Substitutions in an antibody Fv modelled against an Actinokineospora AMIN-like protein

The target is an AMIN-like domain-containing (lipo)protein from Actinokineospora, and the sequence used here may represent a single domain of it. Its site combines a surface of strands with neighbouring acidic loops.

Target sequence: MTTLTALTAIRVGRHETFDRVVLDFTGPVPQVAHEFTDELISDPSGEIEWLTGSEFIQLTLQPAAAHDDAGNPTFPGPRKFRTRELANVQAVVVDGDFEGVLSVGLGLRVRTSVKVFDLASPNRLVIDVAH

Starting Fv, heavy and light variable domains: VH: QVQLVQSGAEVKKPGASVKVSCKASGYTFTEFRISWVRQAPGQGLEWMGVIRHDGDTEYAQKLQGRVTMTTDTSTSTAYMELRSLRSDDTAVYYCARNFKHYLDVWGQGTTVTVSS VL: DIQMTQSPSSLSASVGDRVTITCRASEDIRIRLSWYQQKPGKAPKLLIYAAKLRQTGVPSRFSGSGSGTDFTLTISSLQPEDFATYYCQQSRKPSTFGQGTKLEIK

In silico complex, binder last:
């Protein structure tokens, strides 16, 4: 039984050796793929998405959305925002929300190691980016 | 329901041109690019190029100069024209919708036969 | 152009077998690799994109892995409907397909 989960929040926290970005979901945490890239790409057009940063992580999440069945946003924050409290992650963008595919970009000061894992209670995806 | 429906089979002589249509339905046509892929009998898939609704295109280098891709947004239709046909252009021609760079929905294919 | 090389070109297997098909790129394509299934007389069908994400409606027995230049499609328990030809495709640069792998019933 496939359930379309919805993004409800993007939370950030600075830790001693890494920055943490957390994506909260209404239901099951989606499959995720990520890549380091020189440029972020908007869905579905494939056009370059401009974001603060020297290096970027493109996340692709499926099945997921950032809107409900009526089309109303479930994520109340801005599509693009700065993360001034973090050491390496400089900005976040939701660069795709289309047909059950959710795309999120991270702008970094420098390319470092990244760890991606999910947690429950609440359902959330965690992205830890080393300083 | 997302669909791509292509025009019917074509028989052409060497030196002629062929124009295949691909009508999209079930989604907002201008939000996605359309790729064209062909497959010669018994062979693998060959990417031909991609077009965006505003006319922005990228063609496979092998076909540059012989292929033209266009769209008509009022009918949600993409077109692929291949000129100066040769016998080795005999193939099934597919259109496919790009989600980013991936081909998530395909047309049924159009057989083009080039013979003297 | 980035060359995509699939192995093997063909294989025979029985229902219930675990099957592995590989794809190698001539240069780094990050995770910009997709897998397609094609049955005779039919259009290809997207199975896996971004190296490991299953397309909607694709059974969980299909899985993808890899990054950089080496990629794998695995079918964990082969079903009768899985006998087909499989293609990989890179999408980092102008797109190219692997030559295909024909999976036949033994």
């Amino acid at each position: 039984m496939t359930t379309l989960t919805a993004l409800t929040a993007i939370r950030v926290g600075r830790h001693e050796t890494f920055d943490r970005v957390v994506l909260d979901f209404t239901g099951p945490v989606p499959q995720v793929a990520h890549e380091f890239t020189d440029e972020l790409i908007s869905d579905p057009s494939g056009e370059i998405e401009w974001l603060t940063g020297s290096e970027f992580i493109q996340l692709t999440l499926q099945p997921a959305a950032a809107h409900d069945d009526a089309g109303n946003p479930t994520f109340p924050g801005p599509r693009k925002f700065r993360t001034r409290e973090l050491a390496n992650v400089q900005a976040v963008v939701v660069d795709g929300d289309f047909e059950g595919v959710l795309s999120v970009g991270l702008g970094l000061r420098v390319r470092t190691s990244v760890k991606v894992f999910d947690l429950a209670s609440p359902n959330r995806l965690v992205i830890d980016v080393a300083h | 329901q997302v669909q791509l429906v292509q025009s019917g089979a074509e028989v052409k002589k060497p030196g002629a041109s062929v124009k295949v249509s691909c009508k999209a339905s079930g989604y907002t046509f201008t939000e996605f690019r359309i790729s064209w892929v062909r497959q010669a009998p018994g062979q693998g898939l060959e990417w031909m190029g991609v077009i965006r609704h505003d006319g922005d295109t990228e063609y496979a280098q092998k076909l540059q100069g012989r292929v033209t891709m266009t769209t008509d947004t009022s009918t949600s239709t993409a077109y692929m024209e291949l000129r100066s046909l040769r016998s080795d252009d005999t193939a099934v021609y597919y259109c496919a919708r790009n989600f980013k760079h991936y081909l998530d929905v395909w047309g049924q294919g159009t057989t083009v036969t080039v013979s003297s | 152009d980035i060359q995509m090389t699939q192995s093997p070109s063909s294989l025979s297997a029985s229902v219930g077998d675990r099957v592995t098909i590989t794809c190698r790129a001539s240069e780094d394509i990050r995770i910009r690799l997709s897998w397609y299934q094609q049955k005779p007389g039919k259009a290809p069908k997207l199975l896996i994109y971004a190296a490991k994400l299953r397309q909607t409606g694709v059974p969980s027995r299909f899985s993808g892995s890899g990054s950089g230049t080496d990629f794998t499609l695995t079918i964990s328990s082969l079903q009768p409907e899985d006998f087909a030809t499989y293609y990989c495709q890179q999408s980092r640069k102008p797109s190219t397909f692997g030559q295909g792998t024909k999976l036949e019933i033994k």

Residues are numbered sequentially along each chain rather than by an antibody scheme. On the target, the strands contribute Gln31 to Thr37, Thr60, Gln62, Phe98 and Val101, and the loops contribute Ile41, Asp43 to Glu47, and Glu99. All structures, and all verdicts on whether binding rises, falls or holds, come from computation rather than measurement. Each round is compared with the template, the best design up to that point.

Round 1. Heavy p.Asn98Gln is predicted to bind more tightly than the starting Fv. This CDR-H3 asparagine only grazes target Pro44, and the glutamine, one methylene longer, has no persistent partner. Elsewhere, heavy Glu31 comes to rest against Pro44, while light Arg30 loses its hydrogen bond to target Thr37. The benefit may be indirect, arising from how the loops settle. The variant becomes the template.

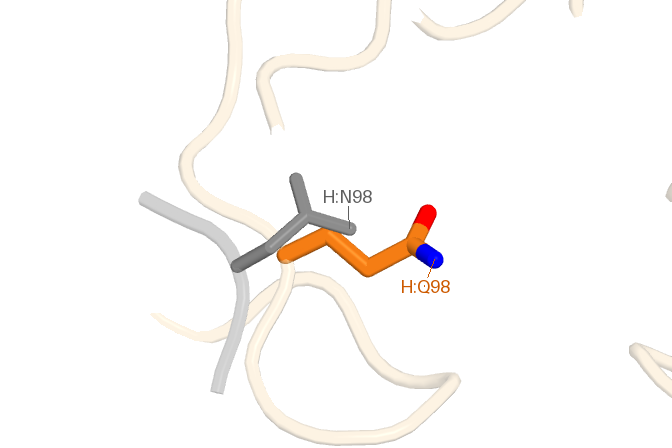
Heavy p.Asn98Gln, with the old side chain in gray and the new one in orange; target residues, blue in the close-ups, are here too distant to be drawn. Here and below, any dashes link polar atoms that lie close in one sampled model; the text follows the consensus of the predictions, so the two can differ.

Round 2. Heavy p.Glu31Asp leaves predicted binding essentially unchanged. In CDR-H1, the glutamate lies against target Pro44 and makes a main-chain hydrogen bond with the backbone of target Ser45. Aspartate keeps the charge and the Pro44 contact but not the hydrogen bond, which suggests that either acidic side chain serves here. The template retains Glu31.

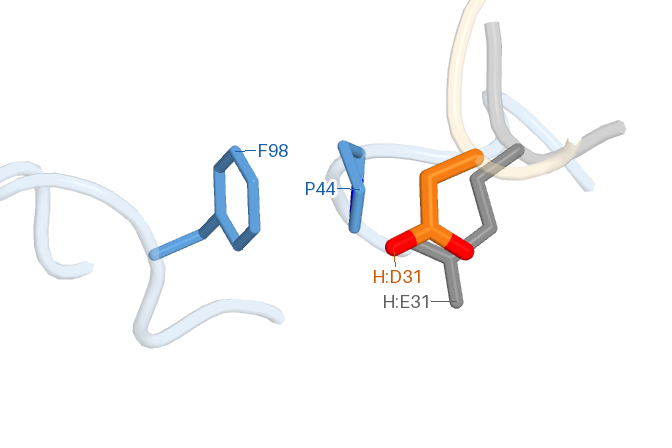
Heavy p.Glu31Asp with target Pro44 and Phe98.

Round 3. With light p.Arg54Tyr, the Fv is predicted to bind more weakly. The CDR-L2 arginine makes only marginal contact with target Gln31 and Gln62, whereas tyrosine leans on Gln31 and hydrogen-bonds to Gln62 through its backbone. Light Arg32 gains a hydrogen bond to target Thr37, but light Thr56 loses its own to Gln62. The added contacts apparently fail to offset that loss or the removal of a positive charge near an acidic target. Arg54 stays.

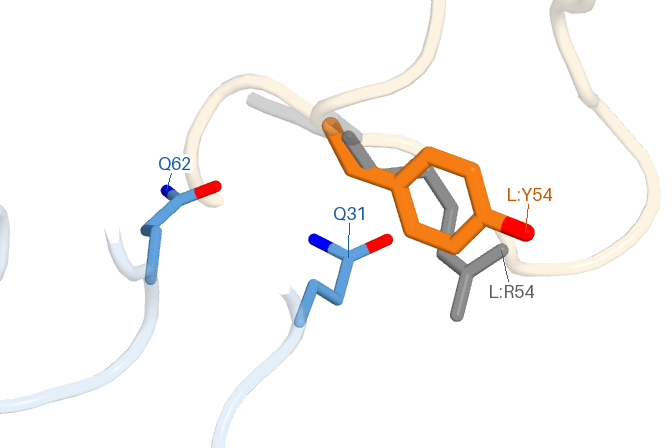
Light p.Arg54Tyr with target Gln31 and Gln62.

Round 4. Light p.Arg32Asp is predicted to bind far more weakly. This CDR-L1 arginine lies against target Glu35 and forms a salt bridge with it. The variant yields no reliable model of the complex, so its contacts are unknown. Charge reversal probably replaces attraction with repulsion between carboxylates, and the substitution is dropped.

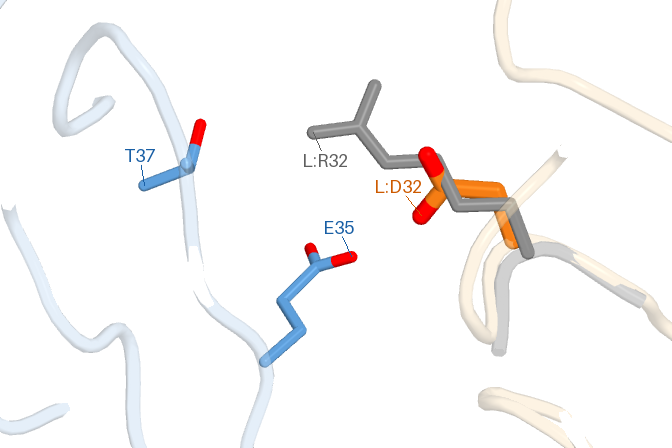
Light p.Arg32Asp with target Glu35 and Thr37.

Round 5. For heavy p.Phe99Asn, the prediction is much weaker binding. The template's CDR-H3 phenylalanine sits against target Pro44 and Val101, both nonpolar, while the asparagine variant cannot be placed on the target with confidence. A small polar amide is presumably a poor match for a hydrophobic patch that the phenyl ring fits. Phe99 is kept.

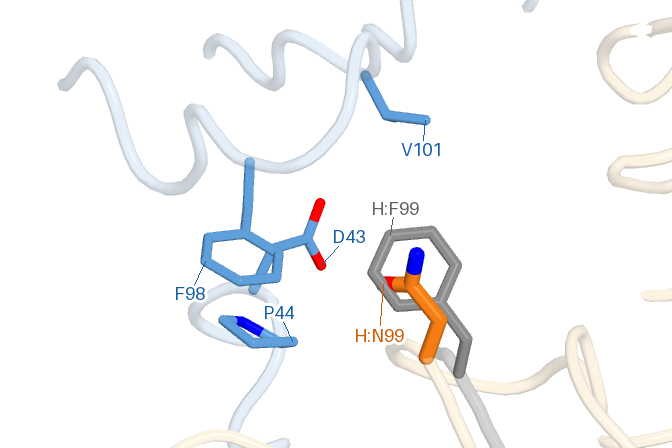
Heavy p.Phe99Asn with target Asp43, Pro44, Phe98 and Val101.

Round 6. Heavy p.Arg97Tyr is predicted to bind about as tightly as the template. At the base of CDR-H3, a salt bridge to target Glu99 gives way to ring contact with target Phe98. CDR-H1 adjusts as well, with heavy Phe32 leaving target Pro44 and Phe98, and heavy Arg33 exchanging its hydrogen bond to the target Ser45 backbone for contact with Gly46. Heavy Glu31 meets Ser45 but also nears the like charge of target Glu47. Gains and losses appear to cancel, and Arg97 remains.

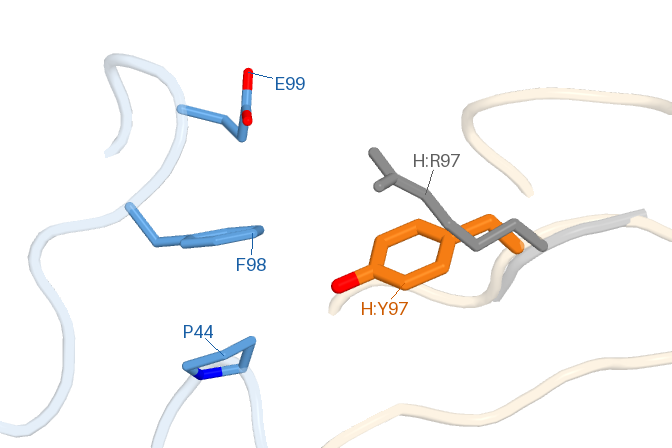
Heavy p.Arg97Tyr with target Pro44, Phe98 and Glu99.

Round 7. Light p.Leu53Phe is expected to bind much more weakly. The CDR-L2 leucine nestles among target Gln31, Val32, Ala33 and Thr60 on the strands. No dependable binding mode emerges with phenylalanine. Both residues are hydrophobic, so the likely problem is shape, with a larger, rigid ring unable to occupy the leucine's space. The template is unchanged.

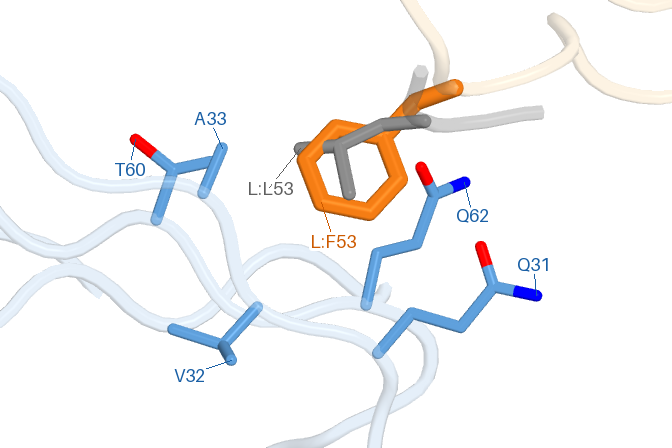
Light p.Leu53Phe with target Gln31, Val32, Ala33, Thr60 and Gln62.

Round 8. Light p.Ala50Pro is also predicted to bind far more weakly. Alanine, at the start of CDR-L2, merely brushes target Ala33, and the proline variant has no well-defined bound arrangement. So faint a contact does not explain the loss. Proline adds bulk and restricts the backbone, either of which could disturb the loop that presents light Leu53. Ala50 is retained.

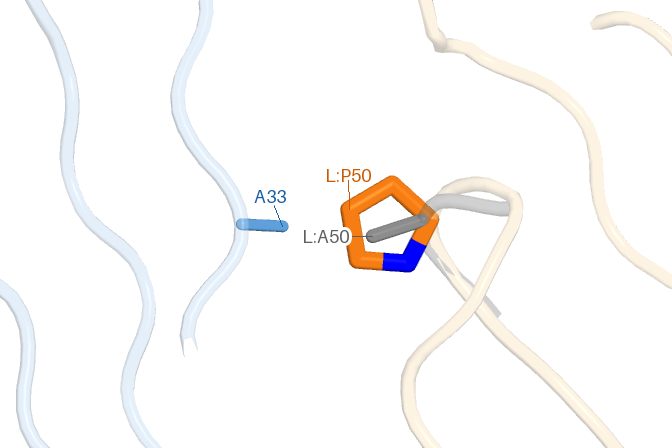
Light p.Ala50Pro with target Ala33.

Round 9. Heavy p.Arg33Met brings a large drop in predicted binding. The CDR-H1 arginine hydrogen-bonds to the backbone of target Ser45, and the complex can no longer be modelled convincingly with methionine. Methionine is long and flexible like arginine but cannot donate that bond. It may be poorly suited to this polar loop edge, although the result does not establish that the bond itself is required. Arg33 stays.

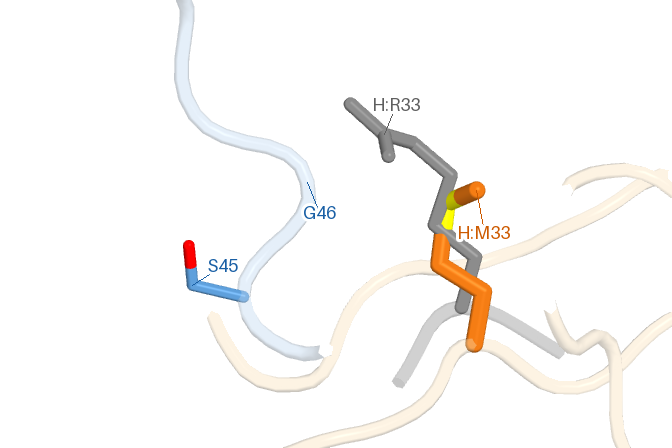
Heavy p.Arg33Met with target Ser45 and Gly46.

Round 10. With heavy p.Phe99Trp, binding is predicted to be far weaker. Tryptophan preserves the aromatic character of the side chain that meets target Pro44 and Val101, yet it produces no trustworthy complex. Together with round 5, this suggests a patch selective for size and shape, with the indole probably too large. Phe99 again stays.

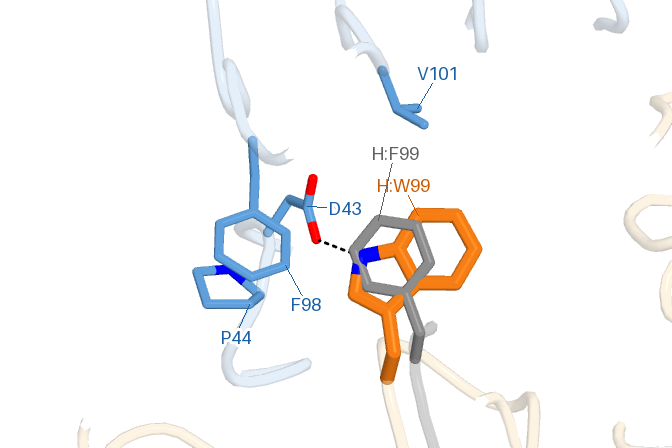
Heavy p.Phe99Trp with target Asp43, Pro44, Phe98 and Val101.

Round 11. Light p.Arg54Phe is predicted to bind much more weakly and is not adopted. No bound position can be assigned reliably, an effect that the arginine's slight contacts with target Gln31 and Gln62 do not account for. Both aromatic replacements remove the charge and put a ring in a polar setting. Tyrosine's hydroxyl may be why it fares less badly.

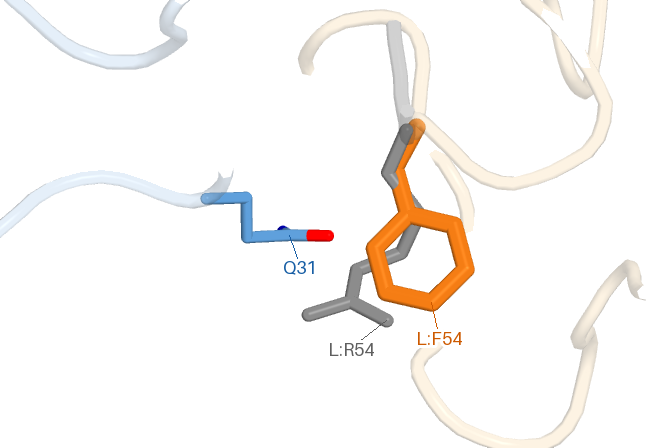
Light p.Arg54Phe with target Gln31.

Round 12. Heavy p.Tyr102Trp is predicted to bind more tightly. The CDR-H3 tyrosine has no consistent target contact, and the larger indole just reaches target Thr60. Heavy Lys100 gains a main-chain hydrogen bond with target Pro44, heavy Glu31 shifts from Pro44 to target Phe98, and light Arg30 settles against target Glu35. Tryptophan may therefore act mainly by improving the seating of the surrounding loops. It is carried into the template.

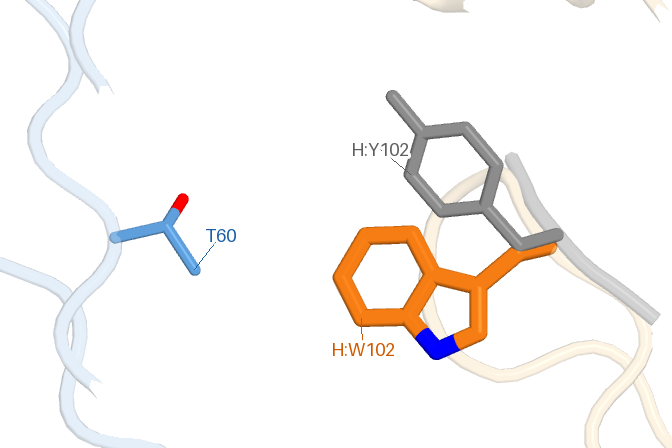
Heavy p.Tyr102Trp with target Thr60.

Round 13. For heavy p.Lys100Ala, the prediction is tighter binding. The CDR-H3 lysine lies along target Asp43 and forms a salt bridge with it. Alanine gives up both interactions and keeps the main-chain hydrogen bond to target Pro44. The lost contacts do not explain a gain, but desolvating and immobilising a lysine can cost more than its salt bridge returns, which may be the case here. Ala100 joins the template.

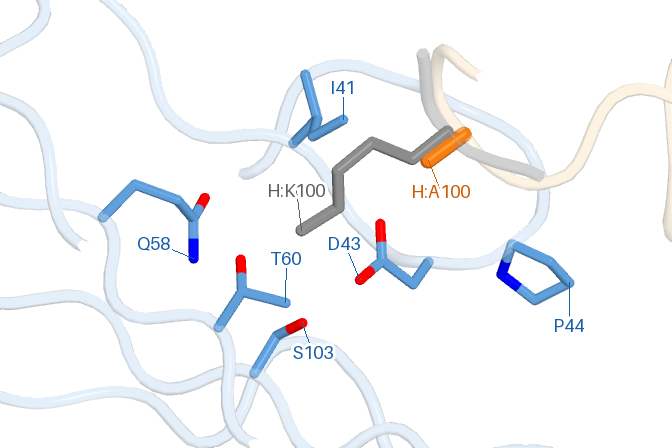
Heavy p.Lys100Ala with target Ile41, Asp43, Pro44, Gln58, Thr60 and Ser103.

Round 14. Heavy p.Arg33Pro makes no appreciable difference to predicted binding. Proline rests against target Ser45 in place of the arginine's hydrogen bond, and heavy Arg52 now bonds to that backbone instead. Heavy Asp54 comes close to the like charge of target Glu47. Arg33 is thus replaceable in this template, possibly because compact proline lets a neighbour take over where methionine, tested in an earlier template, might not. With no gain, Arg33 is kept.

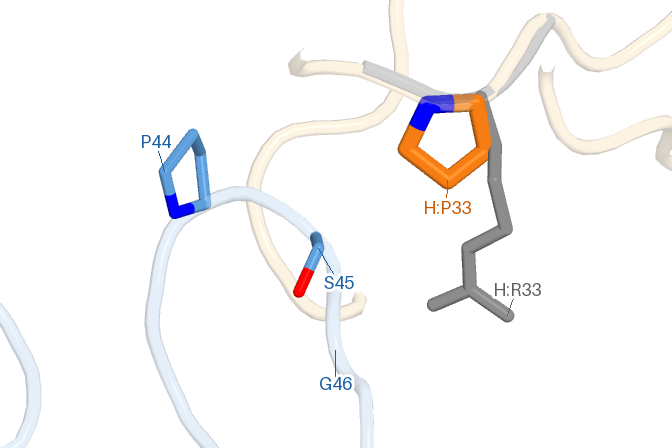
Heavy p.Arg33Pro with target Pro44, Ser45 and Gly46.

Round 15. Heavy p.Phe99Ile + light p.Ala50Tyr is predicted to bind far more weakly. Phe99 at this stage contacts target Asp43, Pro44, Phe98 and Val101, of which isoleucine keeps only Pro44 and Phe98. Light Tyr50 extends alanine's faint touch on target Ala33 into fuller contact with Ala33 and Thr60, and light Tyr49 reaches target Gln62. However, heavy Ala100 loses its main-chain bond to Pro44, and light Arg30 no longer lies against target Glu35. An underfilled hydrophobic patch, crowding at CDR-L2, or both could be responsible. Neither substitution is tested alone, and neither is kept.

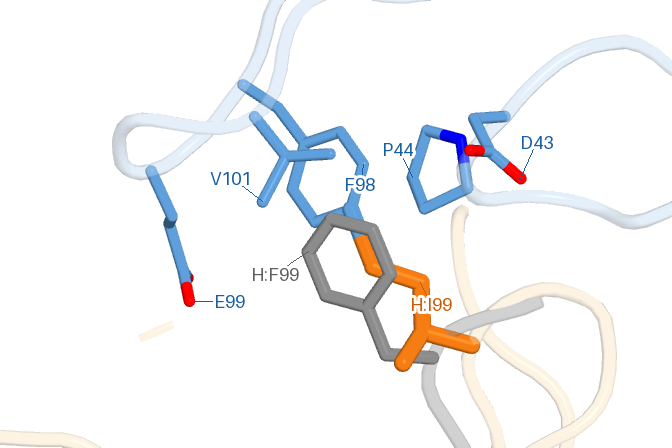
Heavy p.Phe99Ile with target Asp43, Pro44, Phe98, Glu99 and Val101.

Round 16. Heavy p.His101Trp + light p.Pro94Leu is predicted to bind more tightly. In CDR-H3, histidine sits against target Ile41, which tryptophan only skims. Light position 94, in CDR-L3, has no lasting target contact as either proline or leucine. The contacts do not explain the improvement, and it cannot be assigned to either substitution. Both enter the template.

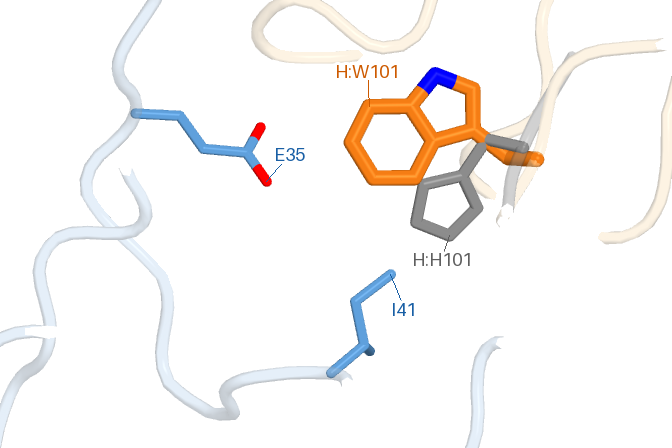
Heavy p.His101Trp with target Glu35 and Ile41.

The best design overall is that of round 16, carrying heavy p.Asn98Gln + p.Lys100Ala + p.His101Trp + p.Tyr102Trp and light p.Pro94Leu. It is predicted to bind far more tightly than the starting Fv, and its interface is modelled with confidence.

Final Fv: VH: QVQLVQSGAEVKKPGASVKVSCKASGYTFTEFRISWVRQAPGQGLEWMGVIRHDGDTEYAQKLQGRVTMTTDTSTSTAYMELRSLRSDDTAVYYCARQFAWWLDVWGQGTTVTVSS VL: DIQMTQSPSSLSASVGDRVTITCRASEDIRIRLSWYQQKPGKAPKLLIYAAKLRQTGVPSRFSGSGSGTDFTLTISSLQPEDFATYYCQQSRKLSTFGQGTKLEIK

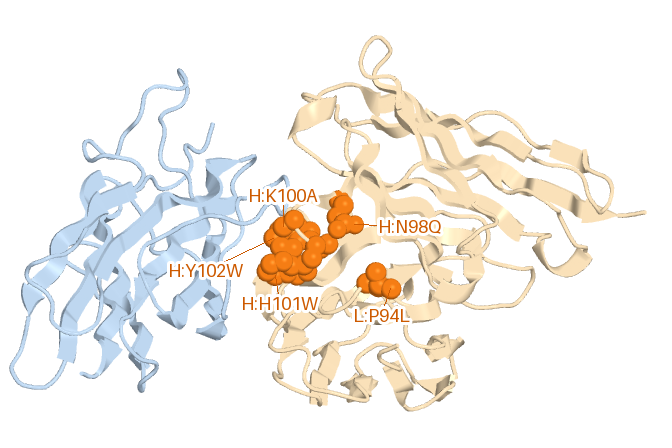
The final complex, with the target in pale blue, the Fv in pale orange and the side chains that differ from the start as orange spheres.

For this target, the predictions favor closely fitting hydrophobic side chains flanked by basic ones. The interface rests on phenylalanine at heavy 99, against target Pro44, Phe98 and Val101, on leucine at light 53, against the strands, and on arginine at light 32, paired with target Glu35. Light Arg30, Ile31, Lys52 and Thr56 and heavy Phe32 and Arg52 provide further modelled contacts, but are not varied.

Around these anchors, the predictions favor glutamine at heavy 98, alanine at heavy 100 and tryptophan at heavy 102, with heavy Trp101 and light Leu94 supported only as a pair. Heavy 31 tolerates aspartate, heavy 33 proline and heavy 97 tyrosine, so not every hydrogen bond or salt bridge needs preserving. The models argue against replacing heavy Phe99 with a small polar or larger aromatic residue, reversing the charge at light 32, placing aromatic rings at light 53 or 54, and introducing proline at light 50 or methionine at heavy 33.